# Minibinder edits against formaldehyde-activating enzyme

The target was formaldehyde-activating enzyme.

Target sequence: MEMYIGEGFAGNGVNASHINIMIGPRNGVVGQAFSSSLASPSQGHCPFMVVIKPNVPAKPMTLYVNKAEISGELHGNSTWGASQAAIAKAVTEALLSGTLPAEAEDEWCIVTANWVNPSCNNIDEVYHNNYLACTQAIQAAMEKLPTRHQLTEALPQLGNPFYTPKA

Starting binder: DEEAFRKLFAEAKKYDDLSDVLEFVLYVYAFGVEELGMGGKNAEKVSKLVSRIVRDWFEYMRRKRQ

Here is the predicted structure of the unmutated complex.
């Protein structure tokens, strides 16, 4: 019952990308999440499968779940067009490079939850940021980041935007 | 369209395994995007068709297991 979880972030401002990814076998919890998300769409959130180009689906099969409700033509084109293309590229490269194991091609699936800002204004920047974020998310998932070493290094600098512990 | 749904769902009912039906709808989606074009409204239409096929296939399989 294997599940790999990753997160990626790239860019700044309204064209930035934030991607959460879940990767694993179709016959496990990831396959259940994939099929449940596909079967139960909500208003403005119409999950879709990722293609490289018409009639050529991405492999492993990849579900795109938009975090932001589609708002207007540019946001729609940036989501269904640019962001999908970026995800397709990142997933395909990960398969071909061996970041994803060979069995993933036909035995696994991917669920991505993707943020494209409704105020985005540069579709090529959205494409680039989404590609970088997705590549980062896949790598983080497969390497199970952060490592124990990274946790050890980070602990002395513990904090978040709402609270910073005193030394 | 209802006619397209009925034909595709009849085919989907031939599969007893989730992985196989997901593979089927993957290619229904990829082909549908090609036929209708890559615009957002067309992609949404094809996605809703696929979503309905998967949803109704789950219900069909649930009843079949009863």

All structures and binding changes here were computed predictions, not measurements.

## G40->W

The first mutant carried G40->W. Predicted call: greatly enhanced binding. The glycine, in binder helix 3, had only grazed target W80, whereas tryptophan lay against target I70, G76 and W80. Binder A43 also reached W80. The large ring probably covered surface that glycine had left bare. This mutant became the running best.

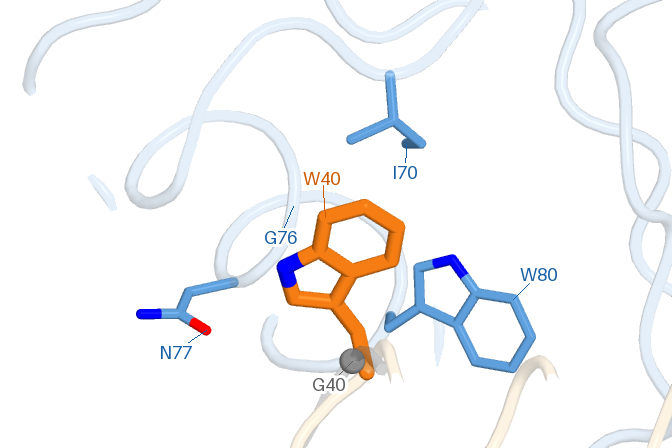
G40->W beside target I70, G76, N77 and W80, with the old residue in gray, the new in orange and target residues in blue. These views use one predicted model apiece and draw its polar contacts as dashes; the text goes by what most predictions agree on, which may be fewer bonds.

## F31->A and E34->A

The F31->A and E34->A substitutions were predicted to enhance affinity, and both were kept. In binder helix 2, position 31 stayed at the fringe of target N55. Position 34 gave up a hydrogen bond to N55 but still rested on target P54 and N55. Small side chains may suit this target loop, though neither edit was tested alone.

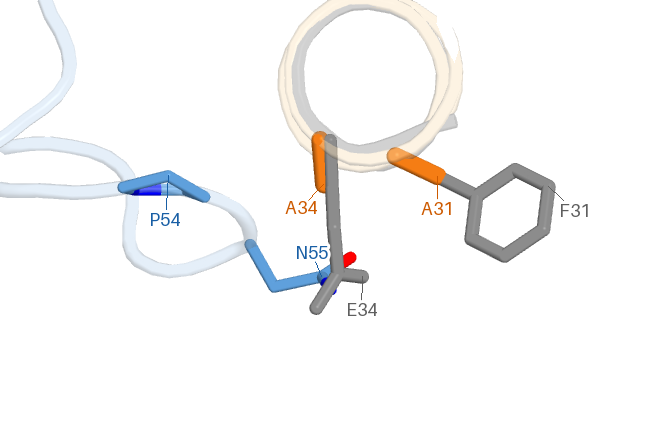
E34->A and F31->A beside target P54 and N55.

## E23->Y and S51->L

E23->Y with S51->L in the binder was expected to lower affinity sharply. In helix 2, tyrosine touched target R26 and M61 and hydrogen-bonded to D106, but the glutamate's salt bridge to R26 was gone. In helix 3, leucine met target L38, A39 and P41 but lacked serine's hydrogen bond to the L38 backbone. The new contacts apparently could not replace those polar links, and the running best stood.

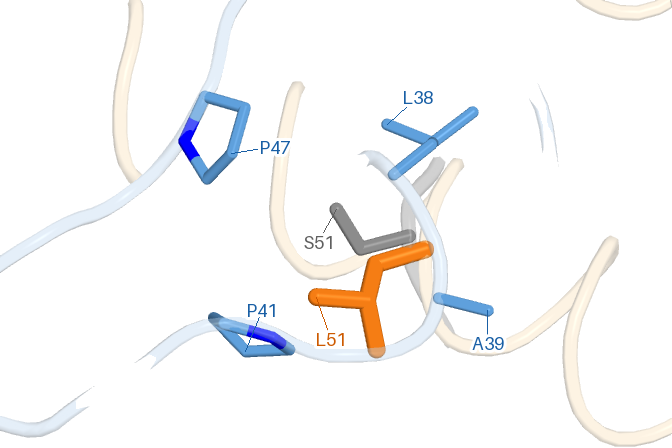
S51->L among target L38, A39, P41 and P47.

## A30->L and A34->V

This mutant combined A30->L and A34->V. Predicted call: much weaker binding. Both helix 2 positions kept their target neighbors, but the backbone hydrogen bond between binder residue 30 and target N55 disappeared, and binder Y27 left target P57. The extra bulk may have held the helix away from the loop. Neither edit was kept.

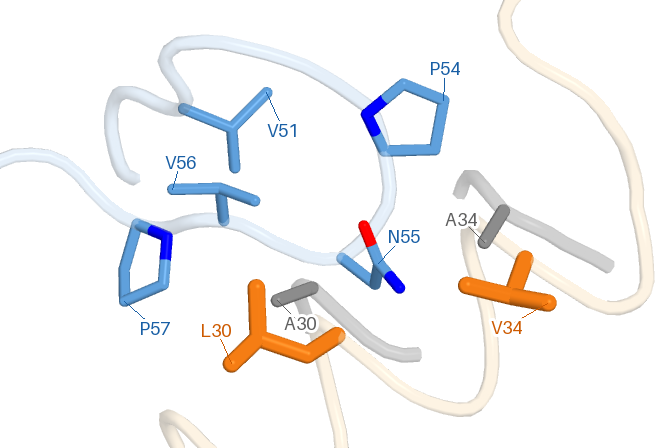
A30->L and A34->V along target V51, P54, N55, V56 and P57.

## E44->M

The E44->M substitution was modelled as roughly neutral for affinity. Methionine leaned on target C46 and W80 just as glutamate had, suggesting that this helix 3 position did not need a negative charge. The running best retained E44.

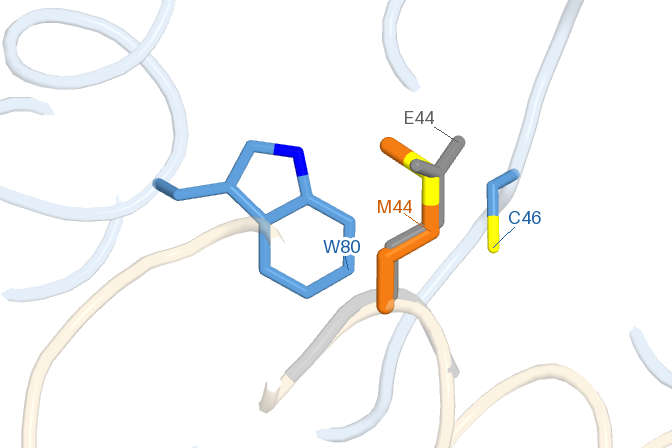
E44->M next to target C46 and W80.

## D17->P, E23->L and E44->K

D17->P, E23->L and E44->K in the binder were expected to lower affinity severely and were dropped. No reliable binding pose emerged, so the new contacts were unknown. Previously, binder loop residue D17 had skimmed target N27, E23 had paired with target R26, and E44 had touched target C46 and W80. Removing the salt bridge was one plausible cause.

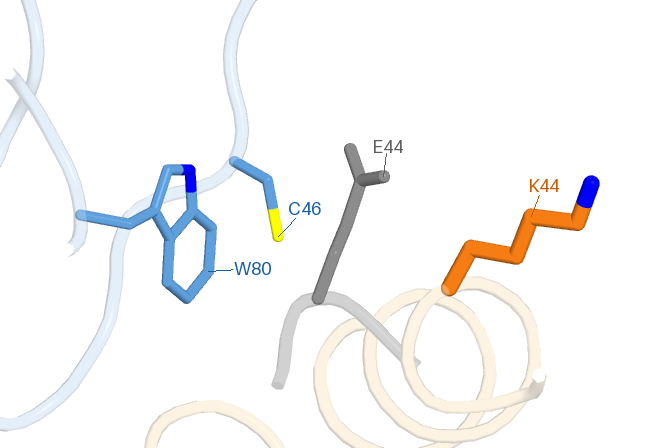
E44->K near target C46 and W80, with the mutant laid onto the earlier design's pose.

## Y29->R, E44->P and V50->A

Next came Y29->R, E44->P and V50->A. Predicted call: strongly reduced binding. Arginine in helix 2 hydrogen-bonded to target Q84 and the M49 backbone but lost tyrosine's contact with target V51. In helix 3, proline let go of target C46, and alanine no longer reached target L38. Lost nonpolar packing, or proline straining the helix, could have outweighed the new bonds. The running best was unchanged.

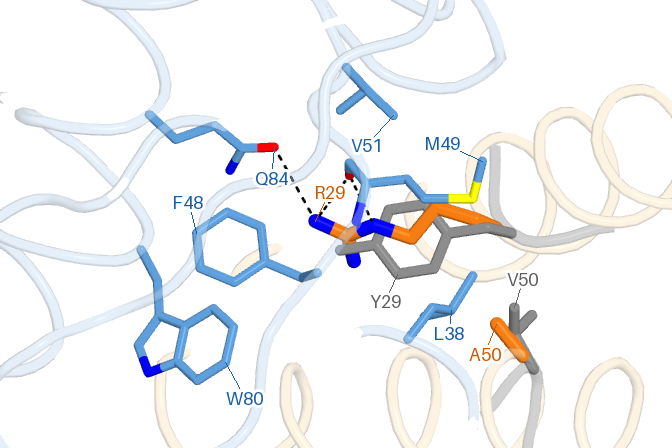
Y29->R and V50->A with target L38, F48, M49, V51, W80 and Q84.

## Y27->R, A43->Q and F58->L

The Y27->R, A43->Q and F58->L substitutions were predicted to enhance affinity, and this mutant became the running best. Glutamine in helix 3 stayed against target W80 and added a hydrogen bond to target Q84. Arginine in helix 2 largely withdrew from target P57, while leucine in helix 3 kept target S35 but not A39. Binder W40 also gained a hydrogen bond to target E73, and binder E23 reached target M61. The added bonds may explain the gain, but no edit was isolated.

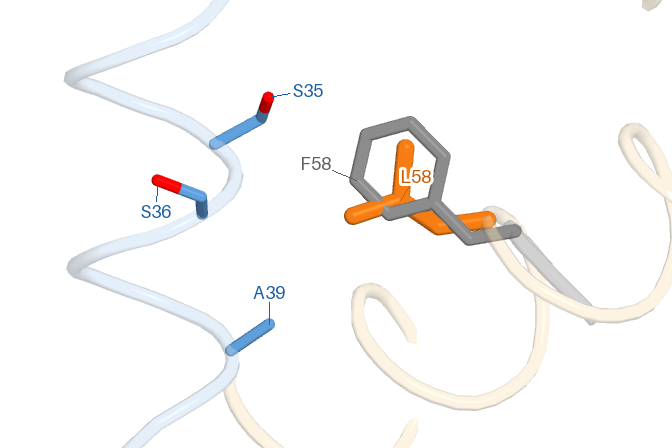
F58->L beside target S35, S36 and A39.

## L22->R

L22->R in the binder was expected to lower affinity drastically and was discarded. Leucine in helix 2 had nestled against target F34 and M61; with arginine, the binder could not be placed with confidence. This nonpolar patch probably could not accommodate a long, charged side chain.

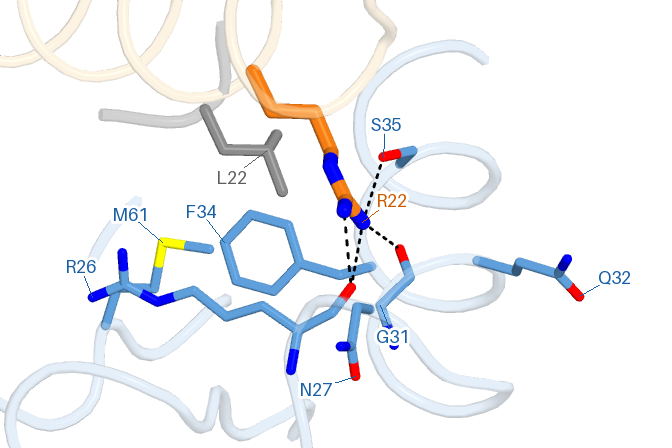
L22->R with nearby target residues, including F34, S35 and M61.

## L18->H, L26->F and A30->Y

This mutant placed L18->H, L26->F and A30->Y in helix 2. Predicted call: far weaker binding. Histidine traded target S35 for Q32, while phenylalanine kept leucine's target partners M49, P57 and M61. Tyrosine touched target N55 and P57 but lost the backbone hydrogen bond to N55, echoing A30->L and again suggesting crowding. None was carried forward.

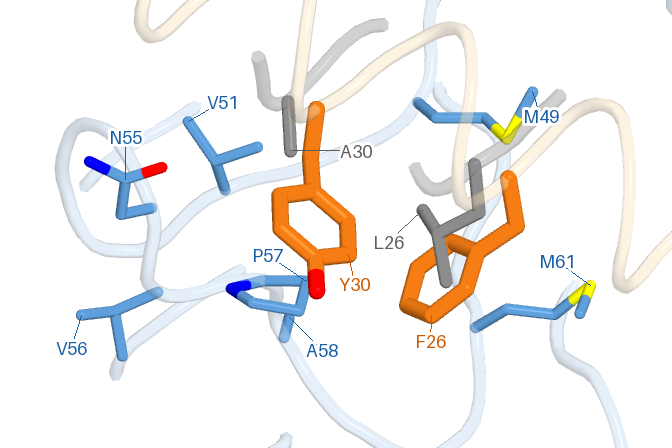
L26->F and A30->Y near target M49, N55, P57 and M61.

## L18->V, Y29->Q and K41->G

The L18->V, Y29->Q and K41->G substitutions greatly reduced predicted affinity and were set aside. Valine scarcely reached target S35, and glutamine held target M49 but not V51. Glycine removed a marginal contact with target E73, to which binder W40 also lost its hydrogen bond. Thinner packing and a more flexible helix 3 may both have contributed.

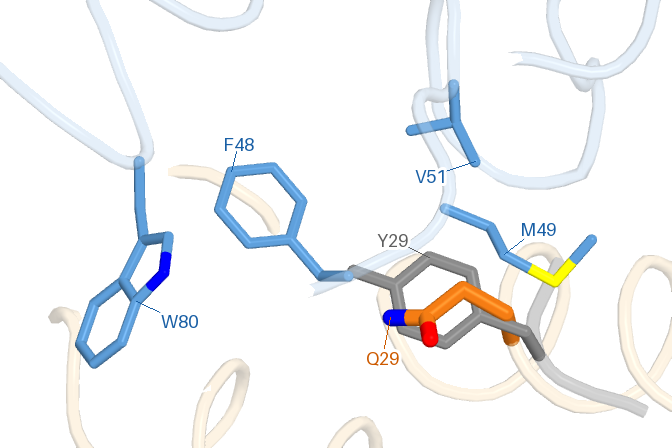
Y29->Q among target F48, M49, V51 and W80.

## S19->E and S51->R

S19->E with S51->R in the binder was expected to lower affinity steeply. Glutamate in helix 2 touched target R26 but lost serine's hydrogen bond without forming a salt bridge. Arginine lay across target L38, A39 and P41, with no bond to the L38 backbone. The short serines seemed better placed for hydrogen bonding, and both stayed.

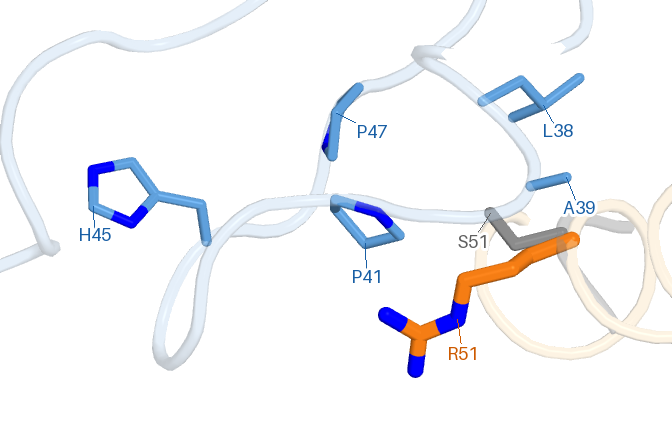
S51->R beside target L38, A39, P41, H45 and P47.

## S51->V and L58->T

Here S51->V was paired with L58->T. Predicted call: reduced binding. Valine contacted target L38, P41 and P47 but had no hydroxyl to offer the L38 backbone, and threonine lost leucine's hold on target S35. Either loss along helix 3 could have mattered. The running best stood.

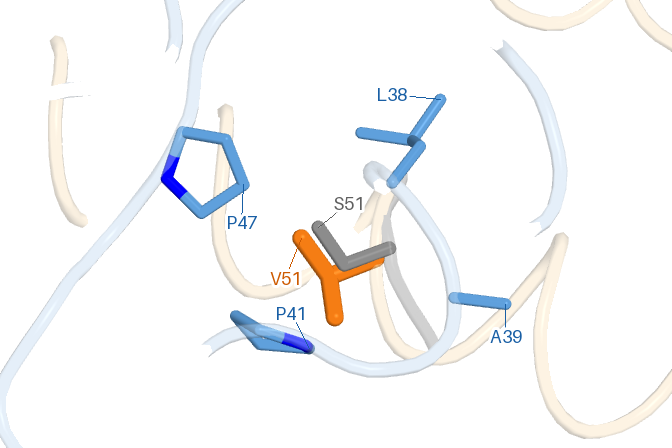
S51->V among target L38, A39, P41 and P47.

## L22->Y, R27->N and S51->M

The L22->Y, R27->N and S51->M substitutions were predicted to reduce affinity heavily and were not adopted. The pose was too uncertain to read contacts from. Binder R27 had only brushed target P57, so likelier causes were tyrosine crowding target F34 and M61, or methionine lacking serine's bond to target L38.

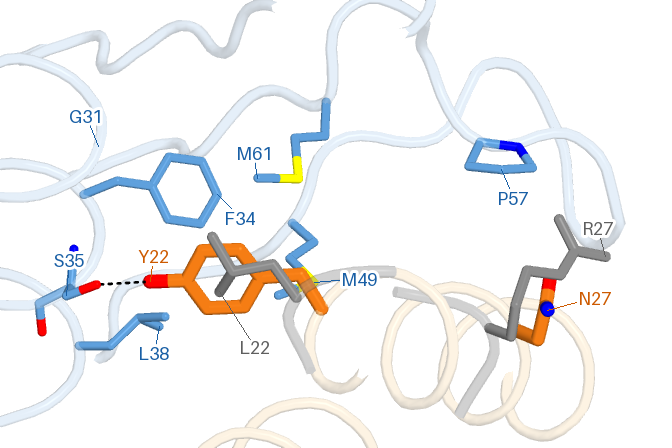
L22->Y and R27->N near target F34, S35, P57 and M61.

## L26->A and W40->Y

L26->A with W40->Y in the binder was expected to leave affinity about intact. Alanine kept target M49 but lost P57 and M61. Tyrosine covered target I70, E73, G76 and W80, without the N77 contact or the hydrogen bond to E73. Another aromatic ring apparently sufficed, though the contacts did not explain why trimming binder L26 was tolerated. The running best kept L26 and W40.

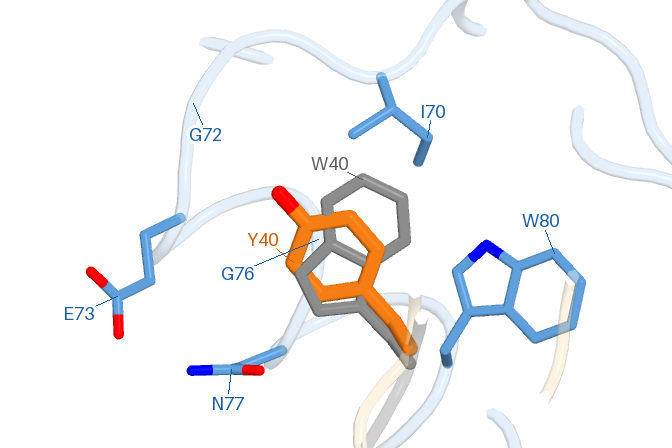
W40->Y against target I70, E73, G76, N77 and W80.

## S19->D, A34->E and W40->Y

This mutant joined S19->D, A34->E and W40->Y. Predicted call: weaker binding. Aspartate formed a salt bridge with target R26, and glutamate regained the hydrogen bond to target N55. Tyrosine lost target I70 this time, along with N77 and the bond to E73. The added polar links may not have repaid the cost of drawing charges out of water, or the lost packing. No edit was retained.

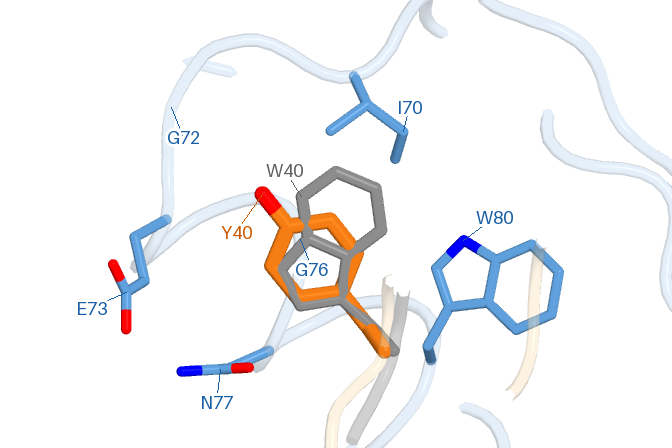
W40->Y with target I70, G72, E73, G76, N77 and W80.

## L22->V and Y29->V

The L22->V and Y29->V substitutions sharply reduced computed affinity and were rejected. No dependable pose was found. Valine may have been too short to replace leucine against target F34 and M61, or tyrosine against target M49 and V51, and it also favors helices less than leucine does.

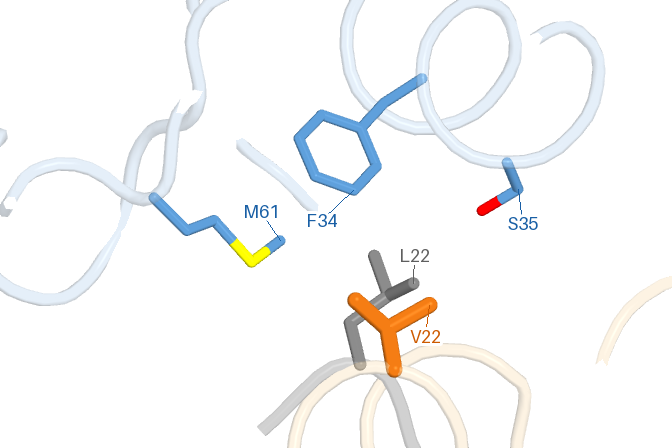
L22->V beside target F34, S35 and M61.

## G40->W, F31->A, E34->A, Y27->R, A43->Q and F58->L combined

The overall best design carried these edits and was predicted to bind far better than the start, with a confidently modelled interface.

Final binder: DEEAFRKLFAEAKKYDDLSDVLEFVLRVYAAGVAELGMGWKNQEKVSKLVSRIVRDWLEYMRRKRQ

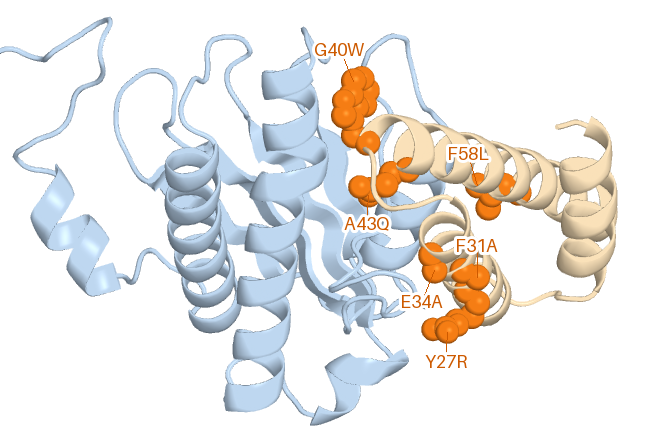
The final complex, with the target in pale blue, the binder in pale orange and side chains that differ from the start as orange spheres.

On binder helix 3, the predictions favored a large aromatic at position 40 against target I70, G76 and W80, the only gain traced to a single edit. They also favored serine at 51, bonded to the target L38 backbone, and glutamine at 43, reaching target Q84, although that evidence came from combined edits. Binder position 44 accepted glutamate or methionine.

On binder helix 2, the predictions favored leucine at 22 against target F34 and M61, glutamate at 23 paired with target R26, tyrosine at 29 over target M49 and V51, and alanines at 30 and 34 beside target N55. They argued against arginine at binder position 22 and, less directly, against bulk at 30 or 51 and trading nonpolar packing for extra polar bonds.